How does a small protein grip a surface where an exposed strand and a patch of hydrophobic side chains lie among arginines? Backbone, nonpolar groups and charges all shed water on binding, and each needs something in return. That is the problem posed by our target, an MmcQ/YjbR family DNA-binding protein from the Terrabacteria group.

Here is the target: MGVTIDDARAIAATLPRSYEALVRDEVKFRVGQIVYAAFSRDETIMGFGFPREERDALVASDPDKFLMPRPSDIRYRWVCVRLDAIDVDELRELLVDAWRMCVPKKVAAAAESASHGSRRRTRPGGRVDGRGINAETGSTPGHPTRAPRGP

And here is our starting minibinder, 70 residues long: GVLDLAREILRLLQKNDDEALAEAKRIAVEIFRLMNNGSGKREYEFPVDGASVHIEFDENDEVKDIFIIQ

A model of the two together, with the target as the first chain:
Amino acid sequence: MGVTIDDARAIAATLPRSYEALVRDEVKFRVGQIVYAAFSRDETIMGFGFPREERDALVASDPDKFLMPRPSDIRYRWVCVRLDAIDVDELRELLVDAWRMCVPKKVAAAAESASHGSRRRTRPGGRVDGRGINAETGSTPGHPTRAPRGP
Amino acid sequence: GVLDLAREILRLLQKNDDEALAEAKRIAVEIFRLMNNGSGKREYEFPVDGASVHIEFDENDEVKDIFIIQ
């Protein structure tokens, strides 16, 4: 189990207008001048674009896997995930959804039509299934010390 | 002020086209002139409208990188 930044690079290479940049020794994935994914220096944590109104539920559904961003980044549409806790299908879903937030809808629709049938609102294998309501705020271990800088 | 200029940069970079990028870089140099007091600081972050504008300048006081997070 687990994925690497090279797995993420392979996915990003399939996304129109996506490119990689290095910012203060952290890898970022961008469309134009908009960052949609970022990796900690040790490449163990990925931050990615995600709606704020859904973020708390995502983190609560699996707080050992999904993490709130650093306090300075709470205001953004952004959340973090441990790469060792996801598989390639979930990595793809997270990256594609983040990228979709940064491109015109026409570009996203064209890219999904050109792919060989793997567009989905559905989960490939468990990302959203476990996102039930978590009535307890878990005592999450402290935020990883190596979370990437702001999205 | 500087935040008004950073807000204009945000608007331009959200257009995601080359002409808007060039104009955003010109505004970024104006921000550098307004804020640079000899400190040597070359990396700036401006929170604006729920996003942020990030600007880095090279040794020649020109834009090395400029991007947004939203």

Every structure here is modelled, and every verdict on binding is a prediction drawn from those models, not a measurement.

At the outset, the binder's third strand pairs with the target, the backbone of Ile68 hydrogen bonding to target Gln33 and Val35. On either side, binder Phe67 and Ile69 rest against that same valine. We compare each variant with the running best, beginning with this design.

We begin in the second strand with Ala51Ser, where the alanine only grazes target Arg75 and Tyr76. The variant is predicted to bind far worse. The binder shifts, and the serine just brushes target Tyr76. Such faint contacts do not explain so large a loss.

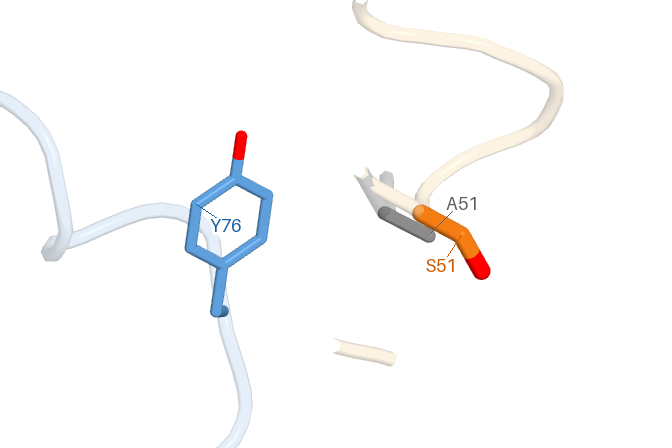
Ala51Ser beside target Tyr76, with the old side chain gray, the new one orange and the target blue. Throughout, dashed lines are the polar contacts of just the one model drawn; the description keeps to bonds found in a majority of the models.

Ile66Leu alters a third-strand residue in light contact with target Gln33. This is expected to reduce affinity. Leucine makes the same marginal contact, so the cost may lie in giving up a beta-branched side chain, which suits a strand.

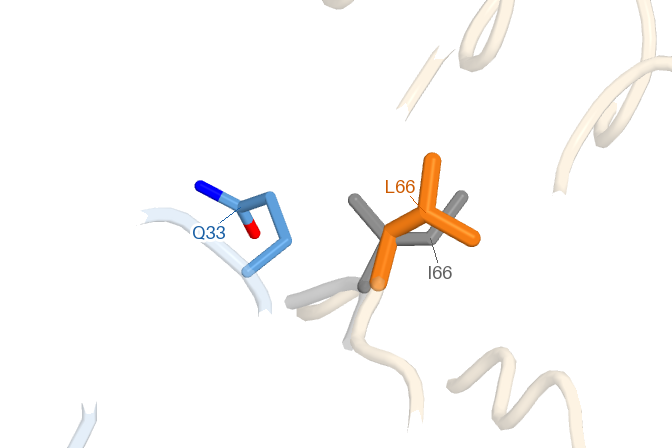
Ile66Leu beside target Gln33.

Ile68Met changes the strand-pairing residue, whose side chain lies against target Ile34. Binding is predicted to weaken sharply, and no reliable pose emerges. Flexible methionine may hold the backbone less firmly in its pairing geometry.

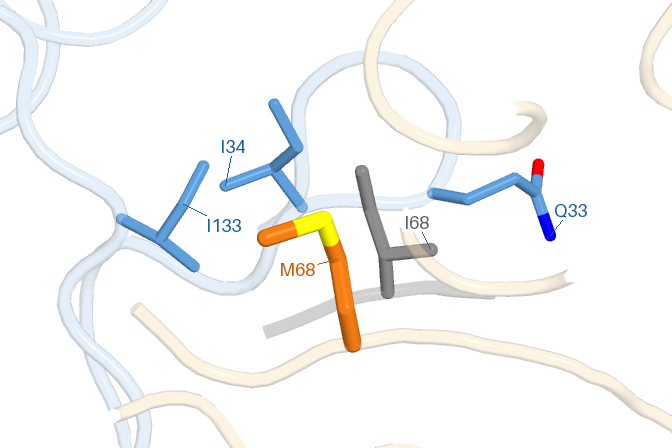
Ile68Met with target Gln33, Ile34 and Ile133.

Asp65Gln replaces the third strand's salt-bridge partner for target Arg30. It is expected to hurt badly. The binder can no longer be placed with confidence, suggesting that the charge pair helps anchor it.

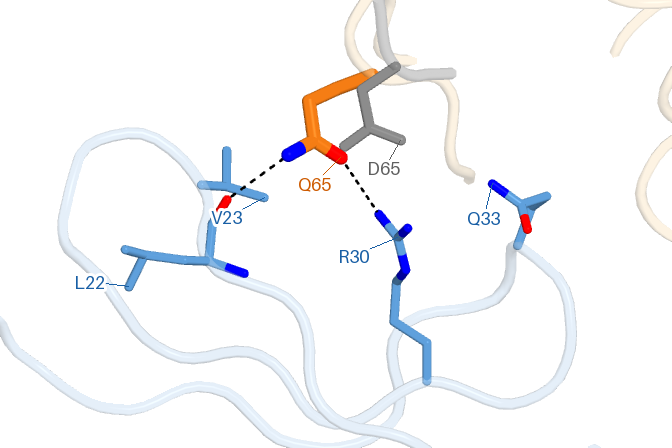
Asp65Gln near target Val23, Arg30 and Gln33.

Ala51Tyr puts a ring where alanine skims target Arg75 and Tyr76. The mutation is predicted to diminish binding. The ring hardly engages target Tyr76, and as the pose moves, binder Ile69 loses its packing there. The bulk seems to disturb more than it adds.

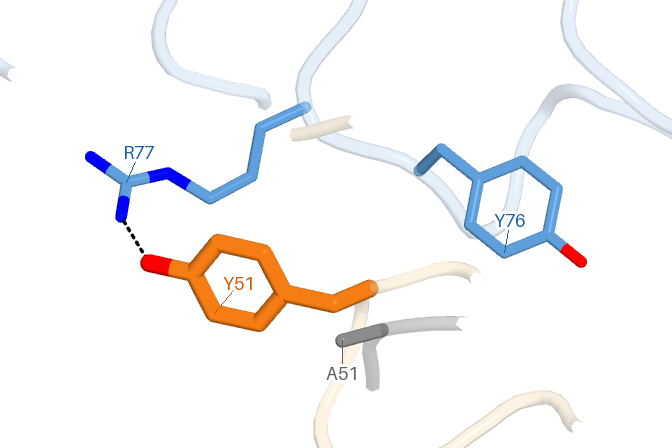
Ala51Tyr near target Tyr76 and Arg77.

Ile69Leu reshapes a side chain nestled against target Val35, Tyr76 and Pro151. It is expected to reduce affinity greatly. Leucine only brushes the valine and tyrosine, so hydrophobicity without the matching shape appears insufficient.

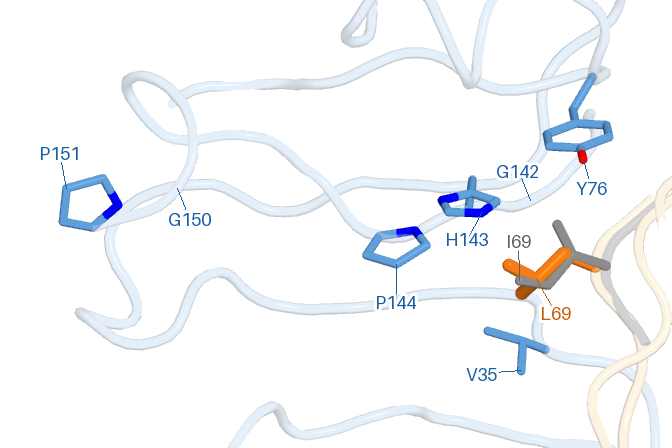
Ile69Leu among target residues including Val35, Tyr76 and Pro151.

Now consider Gln14Lys/Asn16Tyr/Glu62Arg/Ile69Tyr. Binder Gln14 and Glu62 have no lasting target contact, loop residue Asn16 grazes target Arg17, Val31, Gly32 and Gln33, and Ile69 packs as just described. The combination is predicted to boost binding and becomes the running best.

Tyr16 settles against target Arg17 and Gly32. Tyr69 hydrogen bonds to target Lys28 and contacts Val35, Trp78, Gly150 and Pro151. In the shifted pose, binder Gln70 bonds to the backbone of target Met101, while binder Ser52 loses its bond to target Tyr76 and binder Phe67 leaves target Gln33. The tyrosines are plausible contributors, but no mutation is isolated here.

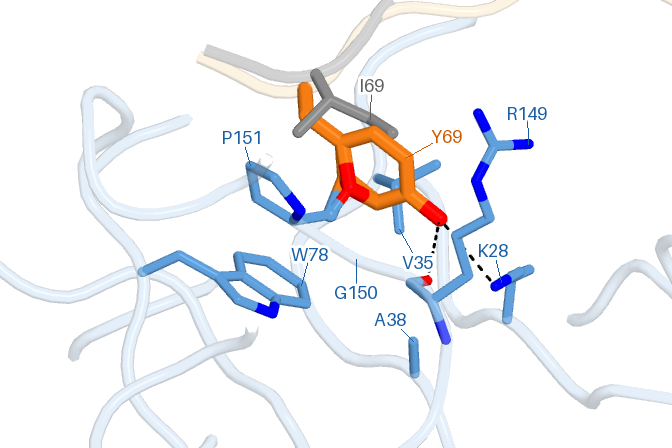
Ile69Tyr with target residues including Lys28, Val35 and Trp78.

Asp65Thr revisits the aspartate paired with target Arg30. This variant is predicted to bind much worse. Threonine finds no steady partner, the binder moves, and its Ile66 loses a backbone hydrogen bond to target Gln33. As with glutamine, the missing charge is the likely cause.

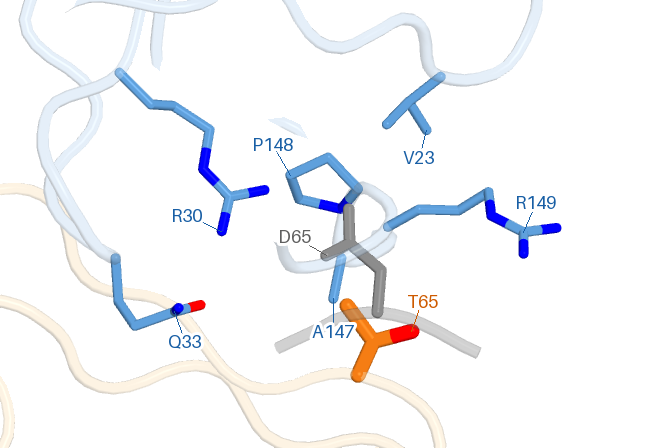
Asp65Thr near target Val23, Arg30 and Gln33.

Phe67Asp exchanges a ring lying on target Val23, Arg30 and Val35 for an acid. It is predicted to weaken binding severely. Aspartate forms a salt bridge with target Arg30 and still touches Val35, but the pose shifts. A charge pair apparently cannot replace the ring's broad nonpolar surface.

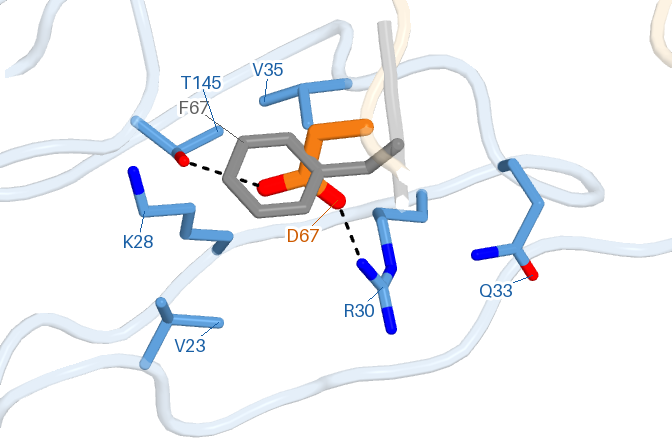
Phe67Asp with target residues including Val23, Arg30 and Val35.

In the first helix, Leu13Pro replaces a leucine that leans on target Gln33. We expect this to hurt a great deal. No dependable pose is found, probably because proline disrupts the helix as well as removing the leucine's packing.

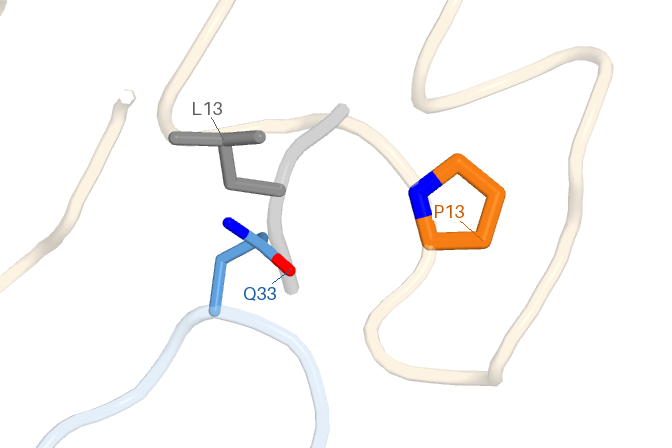
Leu13Pro laid onto the earlier pose, beside target Gln33.

Gly50Asp adds a side chain to a loop position that scarcely reaches target Arg75 and Tyr76. It is expected to enhance affinity, and we carry it forward. The aspartate forms salt bridges with target Arg52 and Arg77, which likely explains the gain. The pose also adjusts, moving binder Tyr16 onto target Val31 and Pro104, with a hydrogen bond to the Cys102 backbone.

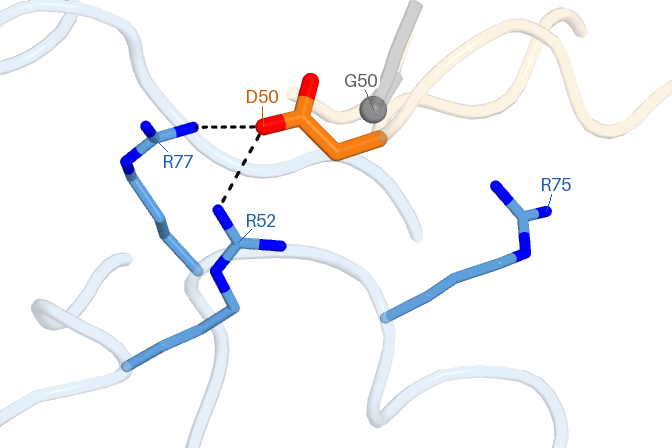
Gly50Asp with target Arg52, Arg75 and Arg77.

Leu3Glu changes a first-helix residue with no steady hold on the target. The variant is predicted to bind better and becomes the running best. Glutamate has no steady partner either, though binder Tyr16 returns to target Arg17 and Gly32. The contacts offer no clear explanation; an acid might stabilize the start of the helix or attract this basic site from afar.

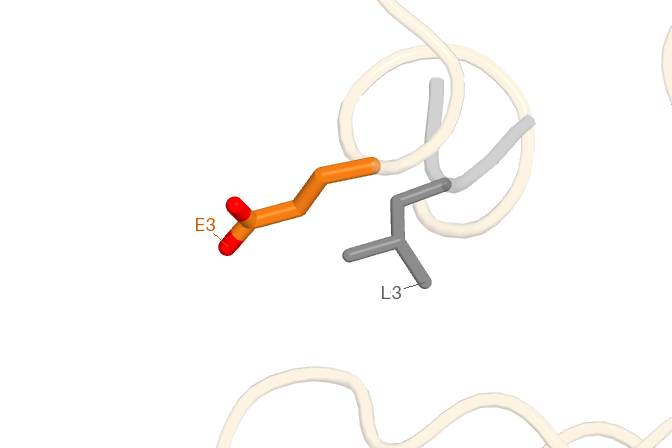
Leu3Glu, with no target residue close enough to draw.

We return to Ala51Ser, now that the alanine makes a backbone hydrogen bond to target Arg75. It is predicted to diminish binding. That bond disappears, leaving only glancing contact with target Arg75 and Tyr76. Alanine may better support the local backbone shape.

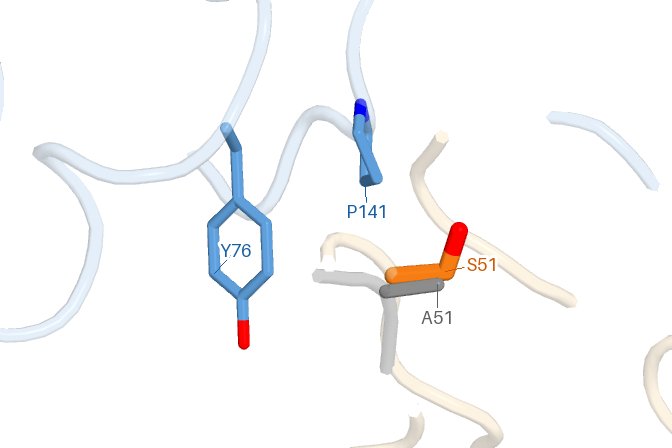
Ala51Ser near target Tyr76 and Pro141, with the old binder laid onto the new pose.

In Leu13Ala/Leu21Phe/Pro47Ile/Ile68Met, both leucines start against target Gln33, the proline against Arg75 and the isoleucine against Ile34. Together these mutations are expected to reduce affinity steeply. Phe21 and Ile47 keep their partners, and Met68 retains the strand pairing, but Ala13 hardly reaches target Gln33 and the pose shifts. Methionine is suspect from its earlier result, although we cannot apportion blame.

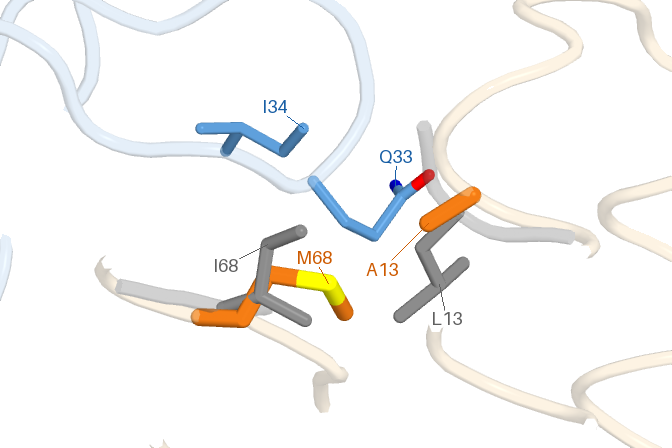
Ile68Met and Leu13Ala near target Gln33 and Ile34, with the old binder laid onto the new pose.

Ile66Leu comes up again, with the isoleucine now making a backbone hydrogen bond to target Gln33. The variant is predicted to bind worse. Leucine preserves that bond, which again points toward strand preference or packing within the binder.

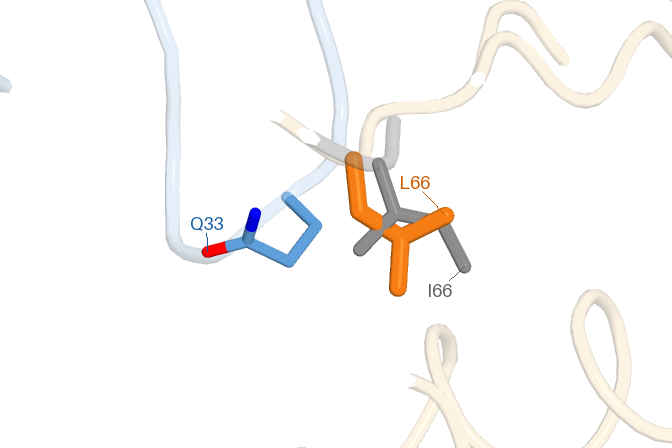
Ile66Leu next to target Gln33.

Leu13Phe/Asp65Leu/Phe67Leu/Ile68Gln changes residues that meet target Gln33, Arg30, Val35 and Ile34, respectively. It is predicted to diminish binding drastically, and no credible pose remains. Losing the salt bridge while remodelling the pairing strand probably removes too much support, though the effects cannot be separated.

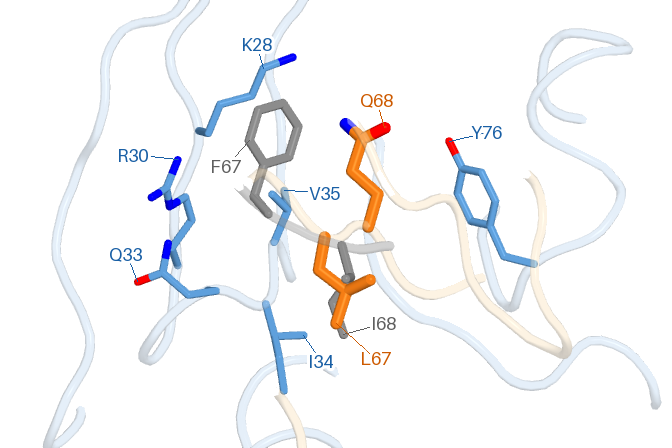
Ile68Gln and Phe67Leu laid onto the earlier pose, near target Arg30, Gln33, Ile34 and Val35.

Val48Glu places an acid in the first strand, where valine lightly touches target Arg75. This is expected to hurt substantially. Glutamate finds no stable partner. In the shifted pose, binder Glu45 gains a salt bridge to target Arg75, but target Arg24 loses binder Glu43 and sits near the like charge of binder Lys41. Valine may be needed to brace the sheet.

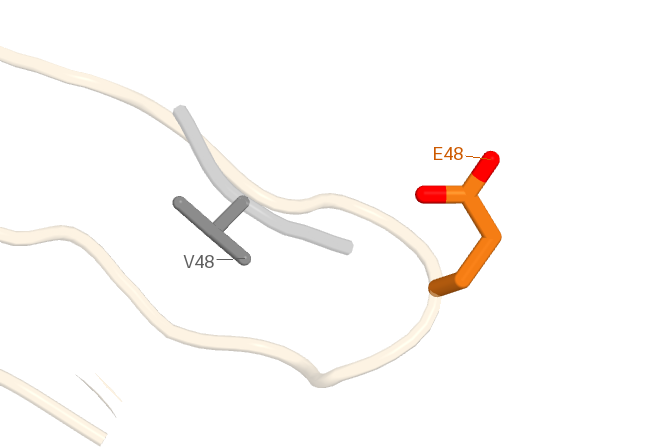
Val48Glu, with the old binder laid onto the new pose and no target residue close enough to draw.

Ile68Trp enlarges the residue that pairs with the target strand and rests on its Ile34. Binding is predicted to weaken greatly. Tryptophan merely skims target Gln33 and Ile34, the backbone pairing is gone, and binder Tyr69 loses its bond to target Lys28. The indole presumably fits too poorly for the strands to meet.

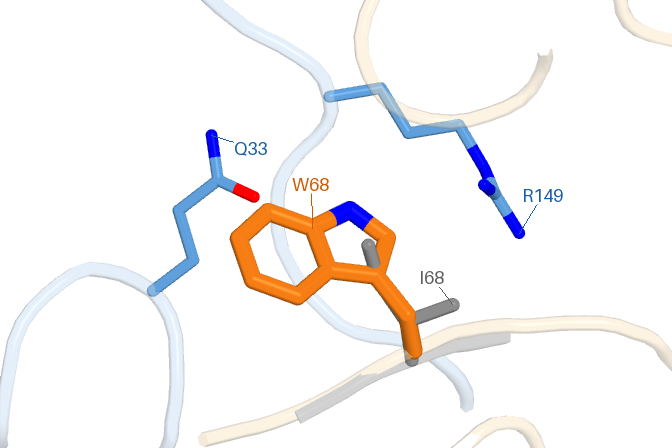
Ile68Trp near target Gln33 and Arg149, with the old binder laid onto the new pose.

Take Ala51Asp/Ser52Phe/Ile66Thr/Tyr69Trp. Binder Ala51 and Ile66 make backbone hydrogen bonds to target Arg75 and Gln33, respectively. Binder Ser52 touches target Tyr76, and Tyr69 engages target Lys28, Val35, Tyr76 and Trp78. The variant is predicted to bind far worse.

Thr66 keeps its bond and Phe52 lies against target Arg75 and Tyr76, but Asp51 loses its bond. Trp69 retains only the aromatic partners, and binder Phe67 also leaves target Val35. These losses may outweigh new polar contacts elsewhere, though no single mutation can be blamed.

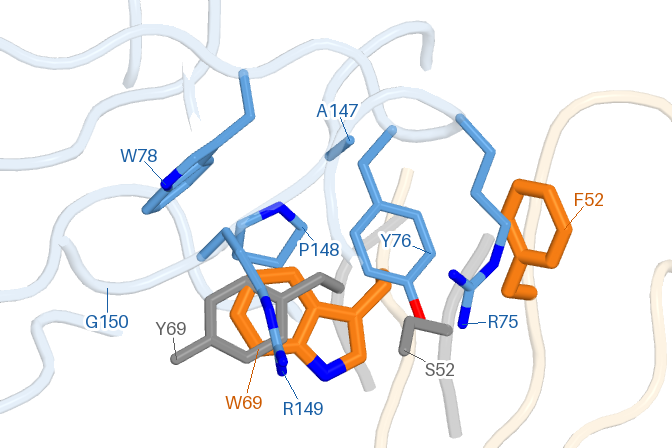
Tyr69Trp and Ser52Phe with target residues including Arg75, Tyr76 and Trp78.

The best design overall carries Leu3Glu/Gln14Lys/Asn16Tyr/Gly50Asp/Glu62Arg/Ile69Tyr. It has a confidently modelled interface and is predicted to bind far better than the start.

Its sequence is: GVEDLAREILRLLKKYDDEALAEAKRIAVEIFRLMNNGSGKREYEFPVDDASVHIEFDENDRVKDIFIYQ

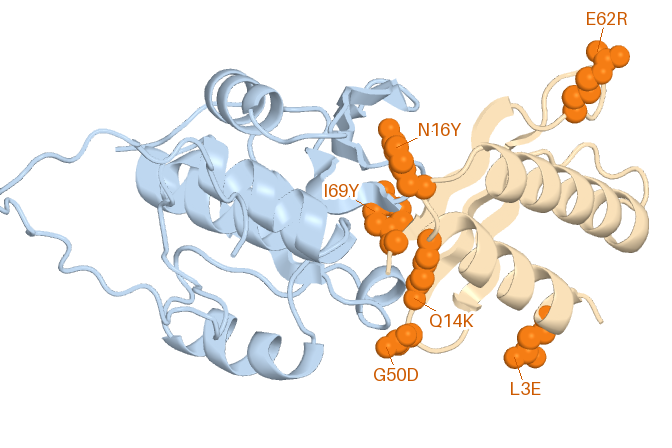
The final complex, with the target pale blue, the binder pale orange and side chains that differ from the start as orange spheres.

So what does this target want? The predictions favor a binder strand paired with target Gln33 and Val35, with isoleucine at binder positions 66 and 68 and phenylalanine at 67. They favor tyrosine at 69, offering a ring to target Trp78 and a hydroxyl to Lys28, and tyrosine at 16, although these gain only as part of a group. Binder Leu13 and Leu21 add packing against target Gln33.

Around that core, the predictions favor well-placed acids: binder Asp65 for target Arg30, binder Asp50 for target Arg52, and binder Glu3 away from the interface. Binder Glu43 and Glu56 pair with target Arg24, though neither is tested. The predictions argue against neutralizing binder position 65, enlarging Ala51, putting proline at 13, or trading Phe67 or Val48 for an acid. Even among so many arginines, negative charge appears to help only where it leaves the strands and their packing intact.